The binder covers a mostly helical patch of cofilin, an actin-binding protein, here from a fungus. The patch has a hydrophobic center and a rim of charged and polar side chains, some on neighboring loops. All structures and binding outcomes described here are computed rather than measured.

Target sequence: MLDNPVLIEPVSRSGVTVNDEALTAFNELKLGRKTKYIIFALNDSKTEIVVSSTSNSESYDDFLADLPENDCRYAIYDFEYETASGEGKRSKIVFYTWSPDTAPIRPKMVYASSKDSLRRALTGISADIQGTDFSEVAYDTILEKVSRGAGSH

Starting binder, an 87-residue helical miniprotein: SEEVEEYLKSLLERLFDVFQEIFPAGEDDPEFSEELEQQLERLFKIFEKIQRREENGDEEELRDRMDDLEDKIDELKERLRRYLRNQ

This is the structural model for those sequences.
């Protein structure tokens, strides 16, 4: 008699879990009412991804200011833009892994290894960005990627 | 491509495995651990550059770079294993 095992997807090698508050904040962002962006971080013991902050600011510069120069983060931004043809506004949910070159290798490794745990918990992500310096996450850089549709290519 | 993404994922897992072995080894030999950490950091930066080019790069060139990175990870793992054997 053949067994029908339940296929369990691999947990990331880091073993880091996702706090339920992360899902709550993400769902609030998807509703489009009070949350424009979310900053996630590992907790102090590096065992759990938690919400570091949320914001309803329409300023992309405010978002960039919340990314630390010497440490890692994940982030979600509800990126609104107007098409070049003027066909109206579009919105894409952009996921960021912020892993600056000036961050220590230990957090960089843990964040890289833990990304899949968070990504699997968050549905509806239209673009996935790796940033190692601010030029890679600058407004015009992201605008080019989302308006070309990295997922629409 | 999906094949490139899967290869990159496997390389990240290999890098993380080495990372997890280096830090226990450093408890008794900080200079050895620091040297290995510097090598790991260099390899991880190479990984990050390949990952950034995944959607825009020539697939054959990306595969060549991933093969080279895999070899360097294997060399680092072997060096760590030789050290641990001599403990």
């Amino acid at each position: 008699m053949l067994d029908n095992p339940v296929l369990i997807e691999p947990v990331s090698r880091s073993g880091v879990t996702v706090n339920d508050e992360a899902l709550t904040a993400f769902n609030e962002l998807k509703l489009g009412r009070k949350t424009k962006y979310i900053i996630f971080a590992l907790n102090d013991s590096k065992t759990e991804i938690v919400v570091s902050s949320t914001s309803n600011s329409e300023s992309y510069d405010d978002f960039l200011a919340d990314l630390p120069e010497n440490d890692c983060r994940y982030a979600i931004y509800d990126f609104e833009y107007e098409t070049a043809s003027g066909e109206g506004k579009r919105s894409k949910i952009v996921f960021y892994t912020w892993s600056p070159d000036t961050a220590p290798i230990r957090p960089k490794m843990v964040y890289a290894s833990s990304k899949d745990s968070l990504r699997r918990a968050l549905t509806g992500i239209s673009a996935d960005i790796q940033g190692t310096d601010f030029s890679e996450v600058a407004y015009d850089t992201i605008l080019e990627k989302v308006s070309r549709g990295a997922g629409s290519h | 491509s999906e094949e490139v993404e899967e290869y990159l994922k496997s390389l990240l897992e290999r890098l993380f495995d080495v990372f997890q072995e280096i830090f226990p080894a450093g408890e008794d030999d900080p200079e050895f651990s620091e040297e290995l950490e510097q090598q790991l950091e260099r390899l991880f930066k190479i990984f990050e550059k390949i990952q950034r080019r995944e959607e825009n790069g020539d697939e054959e060139e990306l595969r060549d770079r991933m093969d080279d990175l895999e070899d360097k990870i294997d060399e680092l793992k072997e060096r760590l294993r030789r050290y641990l054997r001599n403990q």

The binder's first helix lays L12, F16, F19 and F23 along the target helix that carries R106, M109 and A112, while binder E13 and D17 pair with target R13. From the second helix, F44 rests on the hydrophobic center, and E48 and R52 reach the rim. Each variant is made from the best design so far, called the parent, and compared with it.

## E41Q and R63L

What happens when E41Q removes a charge from the second helix and R63L removes one from the third? Predicted affinity is about unchanged, and the parent stays. Glutamine lies against target I105 as glutamate did, suggesting that this contact needs no charge. Binder position 63 has no lasting contact either way, and a new salt bridge from binder E55 to target K145 brings no evident gain.

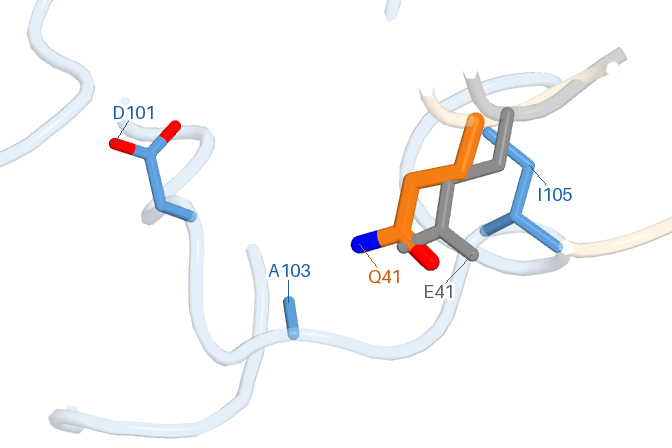
E41Q near target D101, A103 and I105, with the old side chain gray, the new one orange and target residues blue. In every panel, a dashed line is a polar contact in that particular model; some don't hold up in repeat predictions, and the text doesn't count them.

## R52Q and D74N

How does the binder fare with the neutral amides of R52Q and D74N? It is about level by the score, so neither is kept. Q52 trades arginine's salt bridge with target E136 for hydrogen bonds to E136 and the backbone of target Q130, which may compensate. Position 74, on the binder's third helix, remains out of contact.

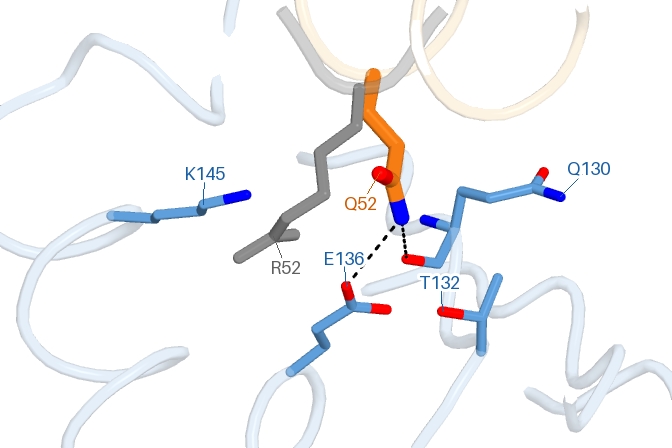
R52Q beside target Q130, T132, E136 and K145.

## F44P and E48L

What follows from placing F44P and E48L in the second helix? The pair is predicted to destabilize the complex greatly. The variant cannot be placed reliably, so its contacts are unknown. Proline removes the ring that covered target I105, K108, M109 and A112 and may distort the helix, while leucine cannot make glutamate's bonds to target S99 and K108.

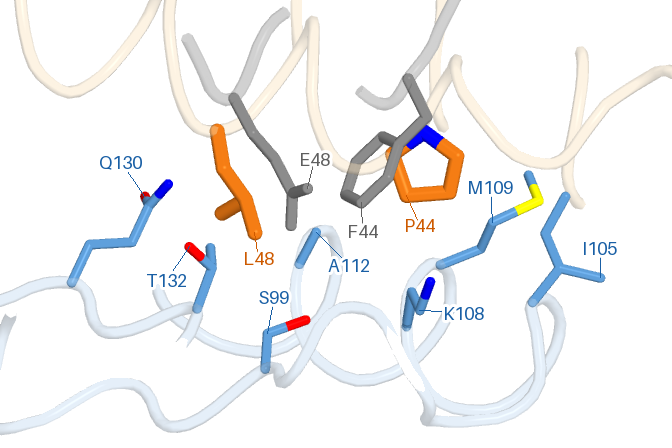
F44P and E48L with target S99, I105, K108, M109, A112, Q130 and T132.

## Q20N and F44R

And if F44R is paired with Q20N in the first helix? Predicted affinity decreases sharply, and the binder shifts. R44 loses the ring's contacts with target I105 and A112 and brings a positive charge near target K108, a likely mismatch. Binder Q20 only grazed target R13, whereas N20 reaches target P10 and the backbone of V11.

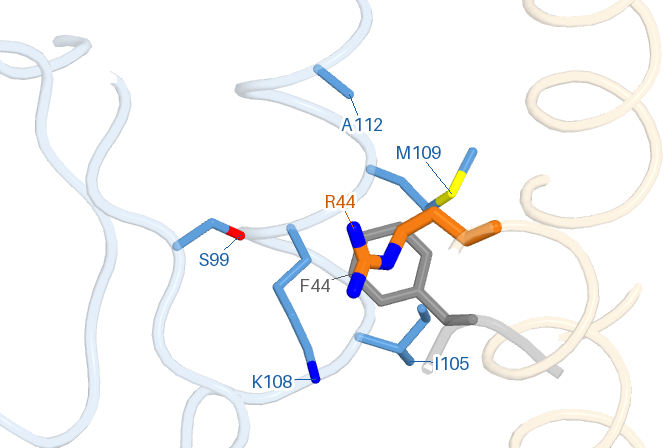
F44R among target S99, I105, K108, M109 and A112.

## E13K and L15F

What comes of a charge reversal, E13K, alongside the bulkier L15F? The variant is far inferior by the score. The salt bridge from binder E13 to target R13 disappears, and lysine would plausibly be repelled there. F15 meets target M109 more fully than leucine did, but the binder moves and its F16 leaves target R13 and S14.

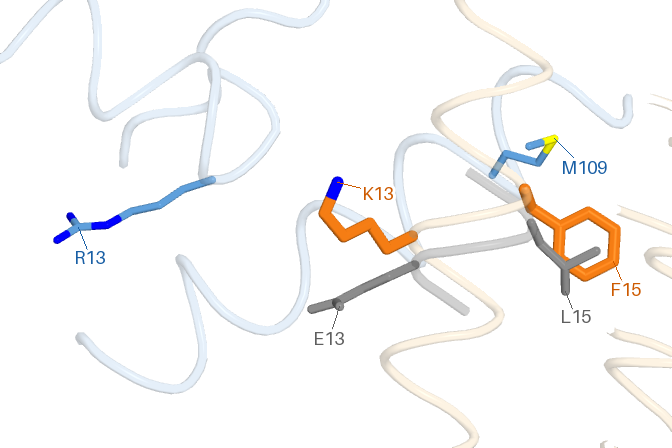
E13K and L15F with target R13 and M109.

## F44M and E48V

How do the nonpolar replacements F44M and E48V compare with the parent? They are predicted to destabilize the complex. M44 holds only target M109 from the patch that phenylalanine covered, and V48 gives up the bonds to target S99 and K108. Hydrophobic character alone seems insufficient on this stretch of helix.

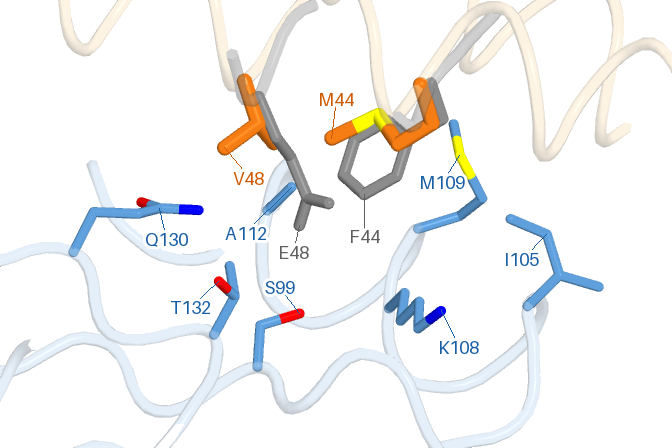
F44M and E48V facing target S99, I105, K108, M109, A112, Q130 and T132.

## F23L and E48D

What is the effect of F23L and E48D, which shrink both side chains but keep their character? Predicted affinity decreases greatly. The shorter D48 hydrogen-bonds to target Q130 in place of S99 and K108, so reach may matter more than charge. L23 still touches target R106, but that does not rule out a cost from losing the ring.

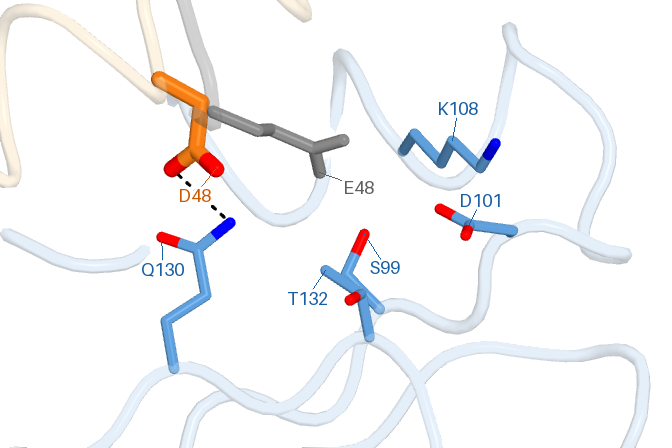
E48D near target S99, D101, K108, Q130 and T132.

## F19Y and F23E

Where does a more polar first helix, with F19Y and F23E, leave the design? It is inferior by the score. Y19 keeps target R106 and M109 but loses V110. Despite its complementary charge, E23 only brushes target R106, suggesting that this arginine serves better as a packing surface than as a salt-bridge partner.

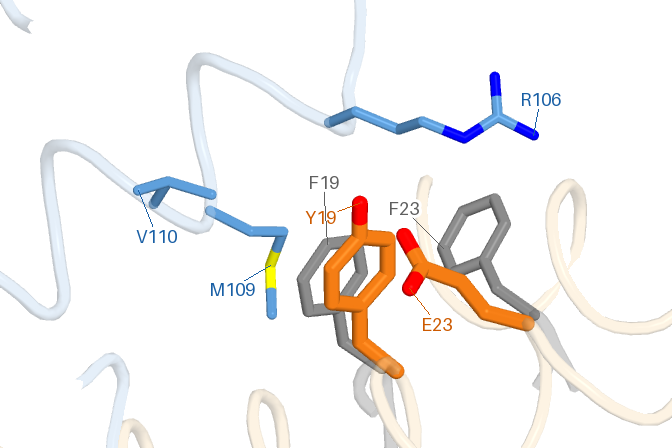
F19Y and F23E against target R106, M109 and V110.

## L15S and F16M

What do the neighboring mutations L15S and F16M do? They are predicted to destabilize the complex severely, and no trustworthy binding arrangement emerges. In the parent, F16 spans target R13, S14, M109 and S113, while L15 skims M109. Losing the ring may undo that packing, and serine may weaken the binder's helix.

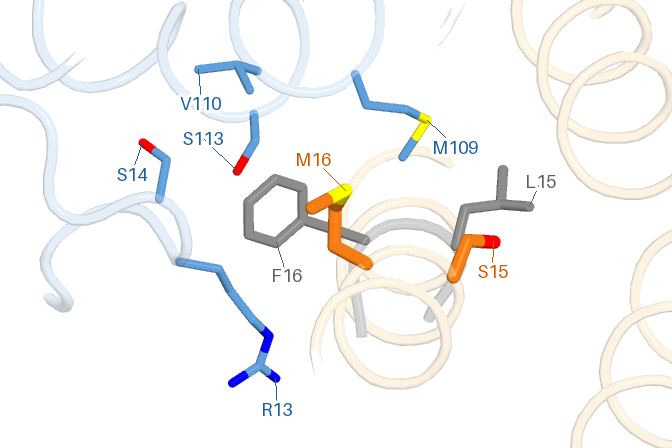
F16M and L15S, overlaid on the parent's pose, with target R13, S14, M109, V110 and S113.

## Q20N and E48K

How does the charge reversal E48K fare in company with Q20N? Predicted affinity decreases. K48 lies against target Q130 without the former bonds to S99 and K108, and N20 loses a faint contact with target R13. Binder E41 now pairs with target K108, apparently without making up the loss.

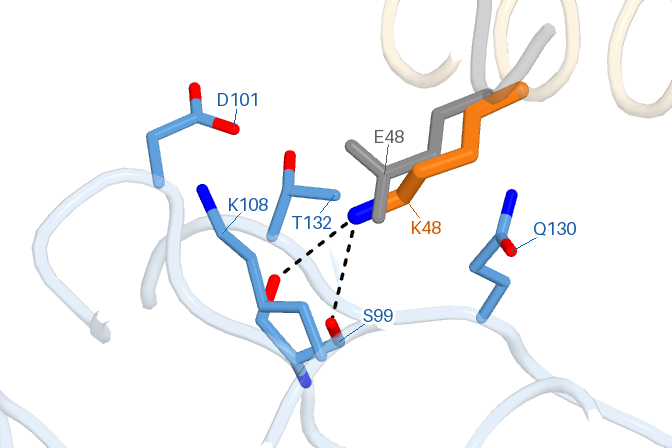
E48K beside target S99, D101, K108, Q130 and T132.

## E48A and E55D

What if E48A and the loop mutation E55D trim both side chains? The variant is inferior by the score. Alanine leaves target S99 and K108 without their partner at binder position 48. Position 55 has no lasting target contact before or after, so the lost polar bonds are the likelier cause.

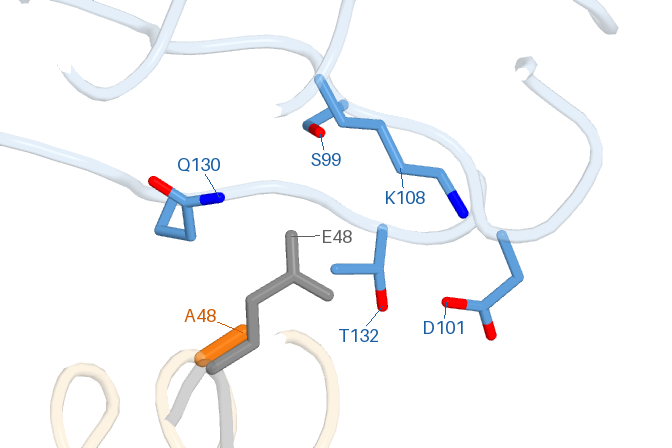
E48A with target S99, D101, K108, Q130 and T132.

## L12K and F16L

How does the first helix respond to L12K and F16L? Predicted affinity decreases steeply. L16 retains target M109 and S113 but no longer reaches the loop at R13 and S14. K12 still meets target A112, though it puts a charge by a nonpolar spot, and binder K9 loses its salt bridge to target D116. Either mutation could contribute.

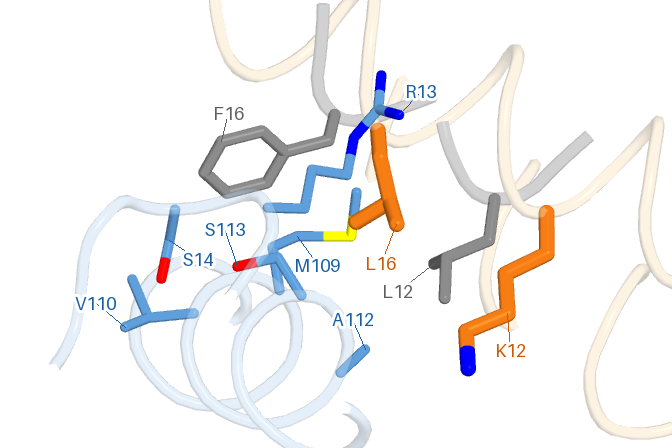
F16L and L12K near target R13, S14, M109, V110, A112 and S113.

## L15I and R52K

What results from the conservative pair L15I and R52K? It is predicted to destabilize the complex. The local contacts do not explain this: I15 settles against target M109, and K52 keeps the salt bridge to target E136 while bonding to T132. The cost may lie at target R13, which loses packing with binder E13 and F16 and its salt bridge with binder D17.

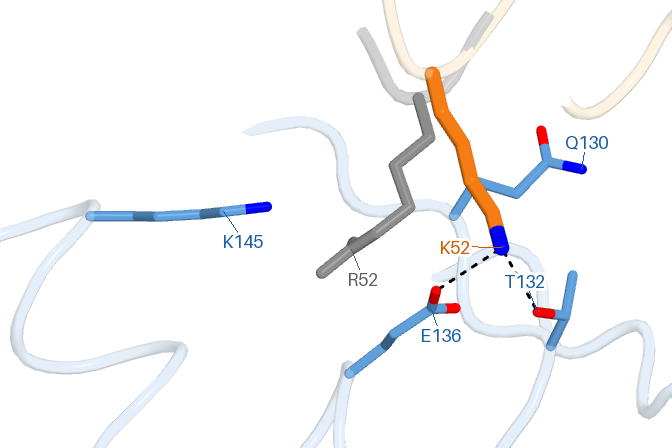
R52K among target Q130, T132, E136 and K145.

## F19Y and F23Q

What happens when F19Y comes with the uncharged F23Q? This variant is inferior to the parent by the score. Y19 again loses target V110, and Q23 scarcely reaches target R106, where phenylalanine rested. This part of the target appears to favor nonpolar rings, though the two effects cannot be separated.

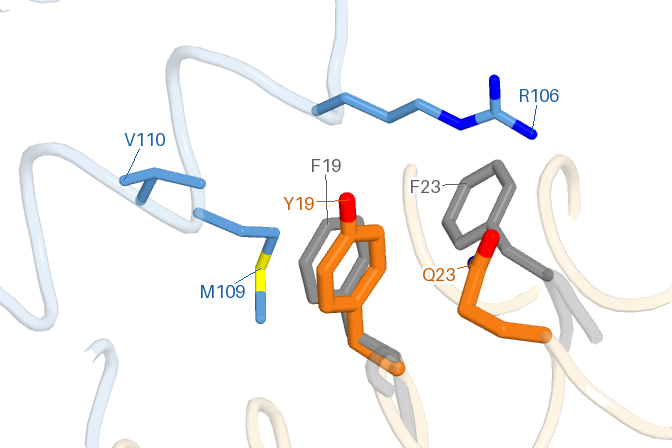
F19Y and F23Q beside target R106, M109 and V110.

## E13N and F44S

How do the smaller polar residues of E13N and F44S fare? Predicted affinity decreases greatly, and the binder's placement is too uncertain to read contacts from. Asparagine cannot form glutamate's salt bridge with target R13, and serine is probably too small and polar to cover the patch around target M109.

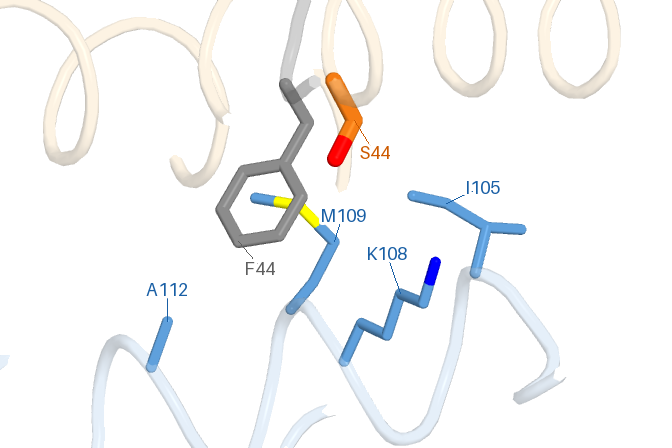
F44S with target I105, K108, M109 and A112.

## E41Q and E48Q

What does turning acids into amides with E41Q and E48Q do? It is predicted to stabilize the complex, and this variant becomes the parent. Q48 keeps the hydrogen bond to target S99 and lies against Q130, giving up the salt bridge with target K108 but also the like charge near target D101. Q41 stays on target I105, now joined by binder F23, E37 and L40, while binder K9 loses its bridge to target D116.

Because E41Q made little difference alongside R63L, E48Q is the likelier source of the gain, although it is not tested alone. Glutamine plausibly relieves repulsion while preserving the bond to target S99 that valine, aspartate, lysine and alanine all lose.

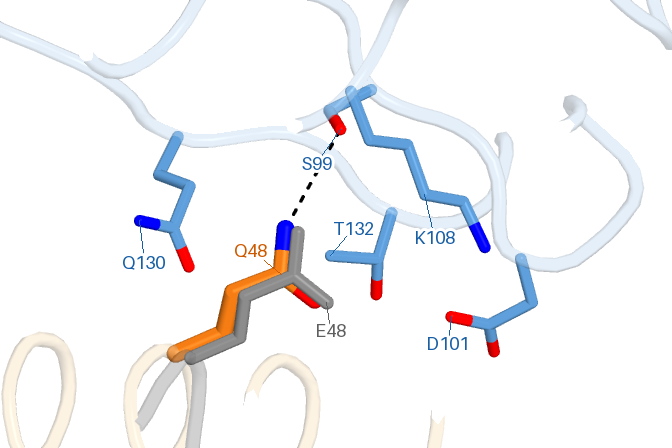
E48Q near target S99, D101, K108, Q130 and T132.

## F47W and R52Q

What do F47W and R52Q do in this parent's second helix? Predicted affinity increases, and both mutations are carried forward. W47 lightly contacts target Q130, whereas phenylalanine had no lasting contact. Q52 keeps a hydrogen bond to the Q130 backbone, replaces the salt bridge to target E136 with a hydrogen bond, and removes a positive charge near target K145.

Elsewhere, binder Q48 gains a hydrogen bond to target Q130 and binder K9 regains target D116, while binder F23 leaves target I105. R52Q made little difference earlier with D74N, so the gain may depend on tryptophan, the new parent or the combination.

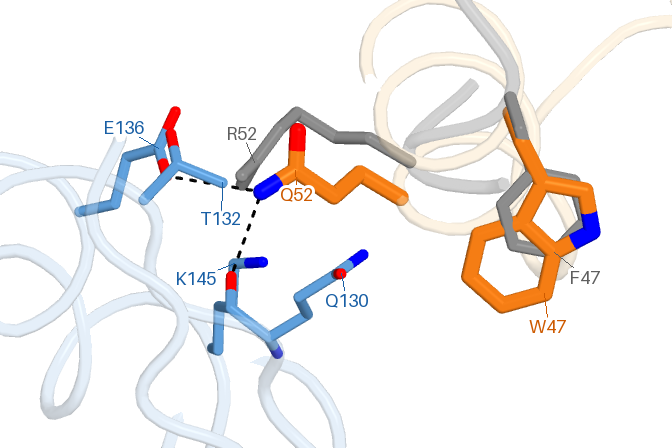
R52Q and F47W with target Q130, T132, E136 and K145.

## L15K and F23L

How do L15K and F23L in the first helix affect this parent? The variant is far inferior by the score, and the parent stays. L23 still meets target R106, but K15 loses leucine's light contact with target M109. The binder shifts: its W47 replaces L12 on target A112, and its K9 and Q48 lose their bonds to target D116 and S99, respectively. Either the new charge or the missing ring could unseat the helix.

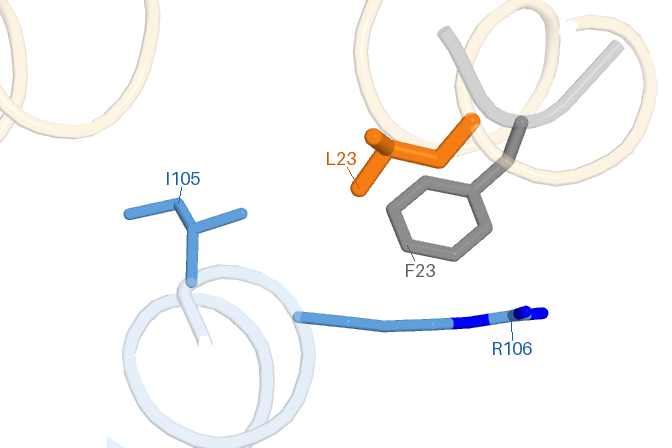
F23L beside target I105 and R106.

## What the predictions favor

The best design overall carries E41Q, F47W, E48Q and R52Q. It is superior to the start by the score, and its interface is modelled with confidence.

Final sequence: SEEVEEYLKSLLERLFDVFQEIFPAGEDDPEFSEELEQQLQRLFKIWQKIQQREENGDEEELRDRMDDLEDKIDELKERLRRYLRNQ

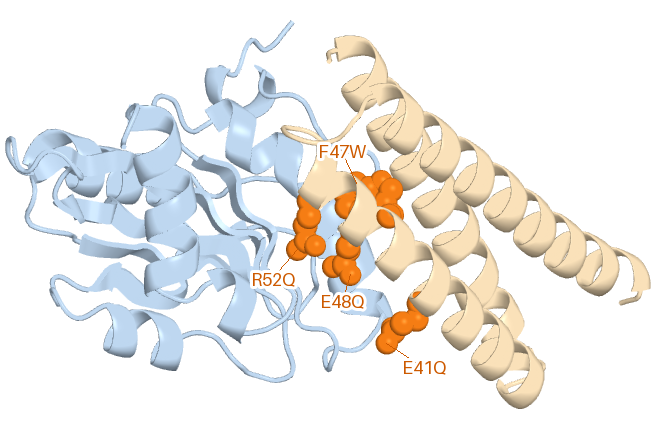
The whole final complex, with the target pale blue, the binder pale orange and the side chains of E41Q, F47W, E48Q and R52Q as orange spheres.

The predictions favor a broad nonpolar face over the target helix around M109, formed by phenylalanines at binder positions 16, 19, 23 and 44, with leucines at 12 and 15. Beside it, they favor acids at binder positions 13 and 17 to pair with target R13.

Along the rim formed by target S99, Q130 and E136, they favor long side chains that can hydrogen-bond. Glutamine suits binder position 48 and can stand in for the charged residues at 41 and 52, with tryptophan alongside at 47. Where the target sets opposite charges close together, a neutral amide may serve as well as a salt bridge, or better.

The predictions argue against shrinking the central rings or making them polar, putting proline in a contacting helix, adding positive charge at binder positions 12, 13, 15, 44 or 48, and losing the hold on target R13 or S99. Because the mutations come in pairs, each of these single-position preferences remains an inference.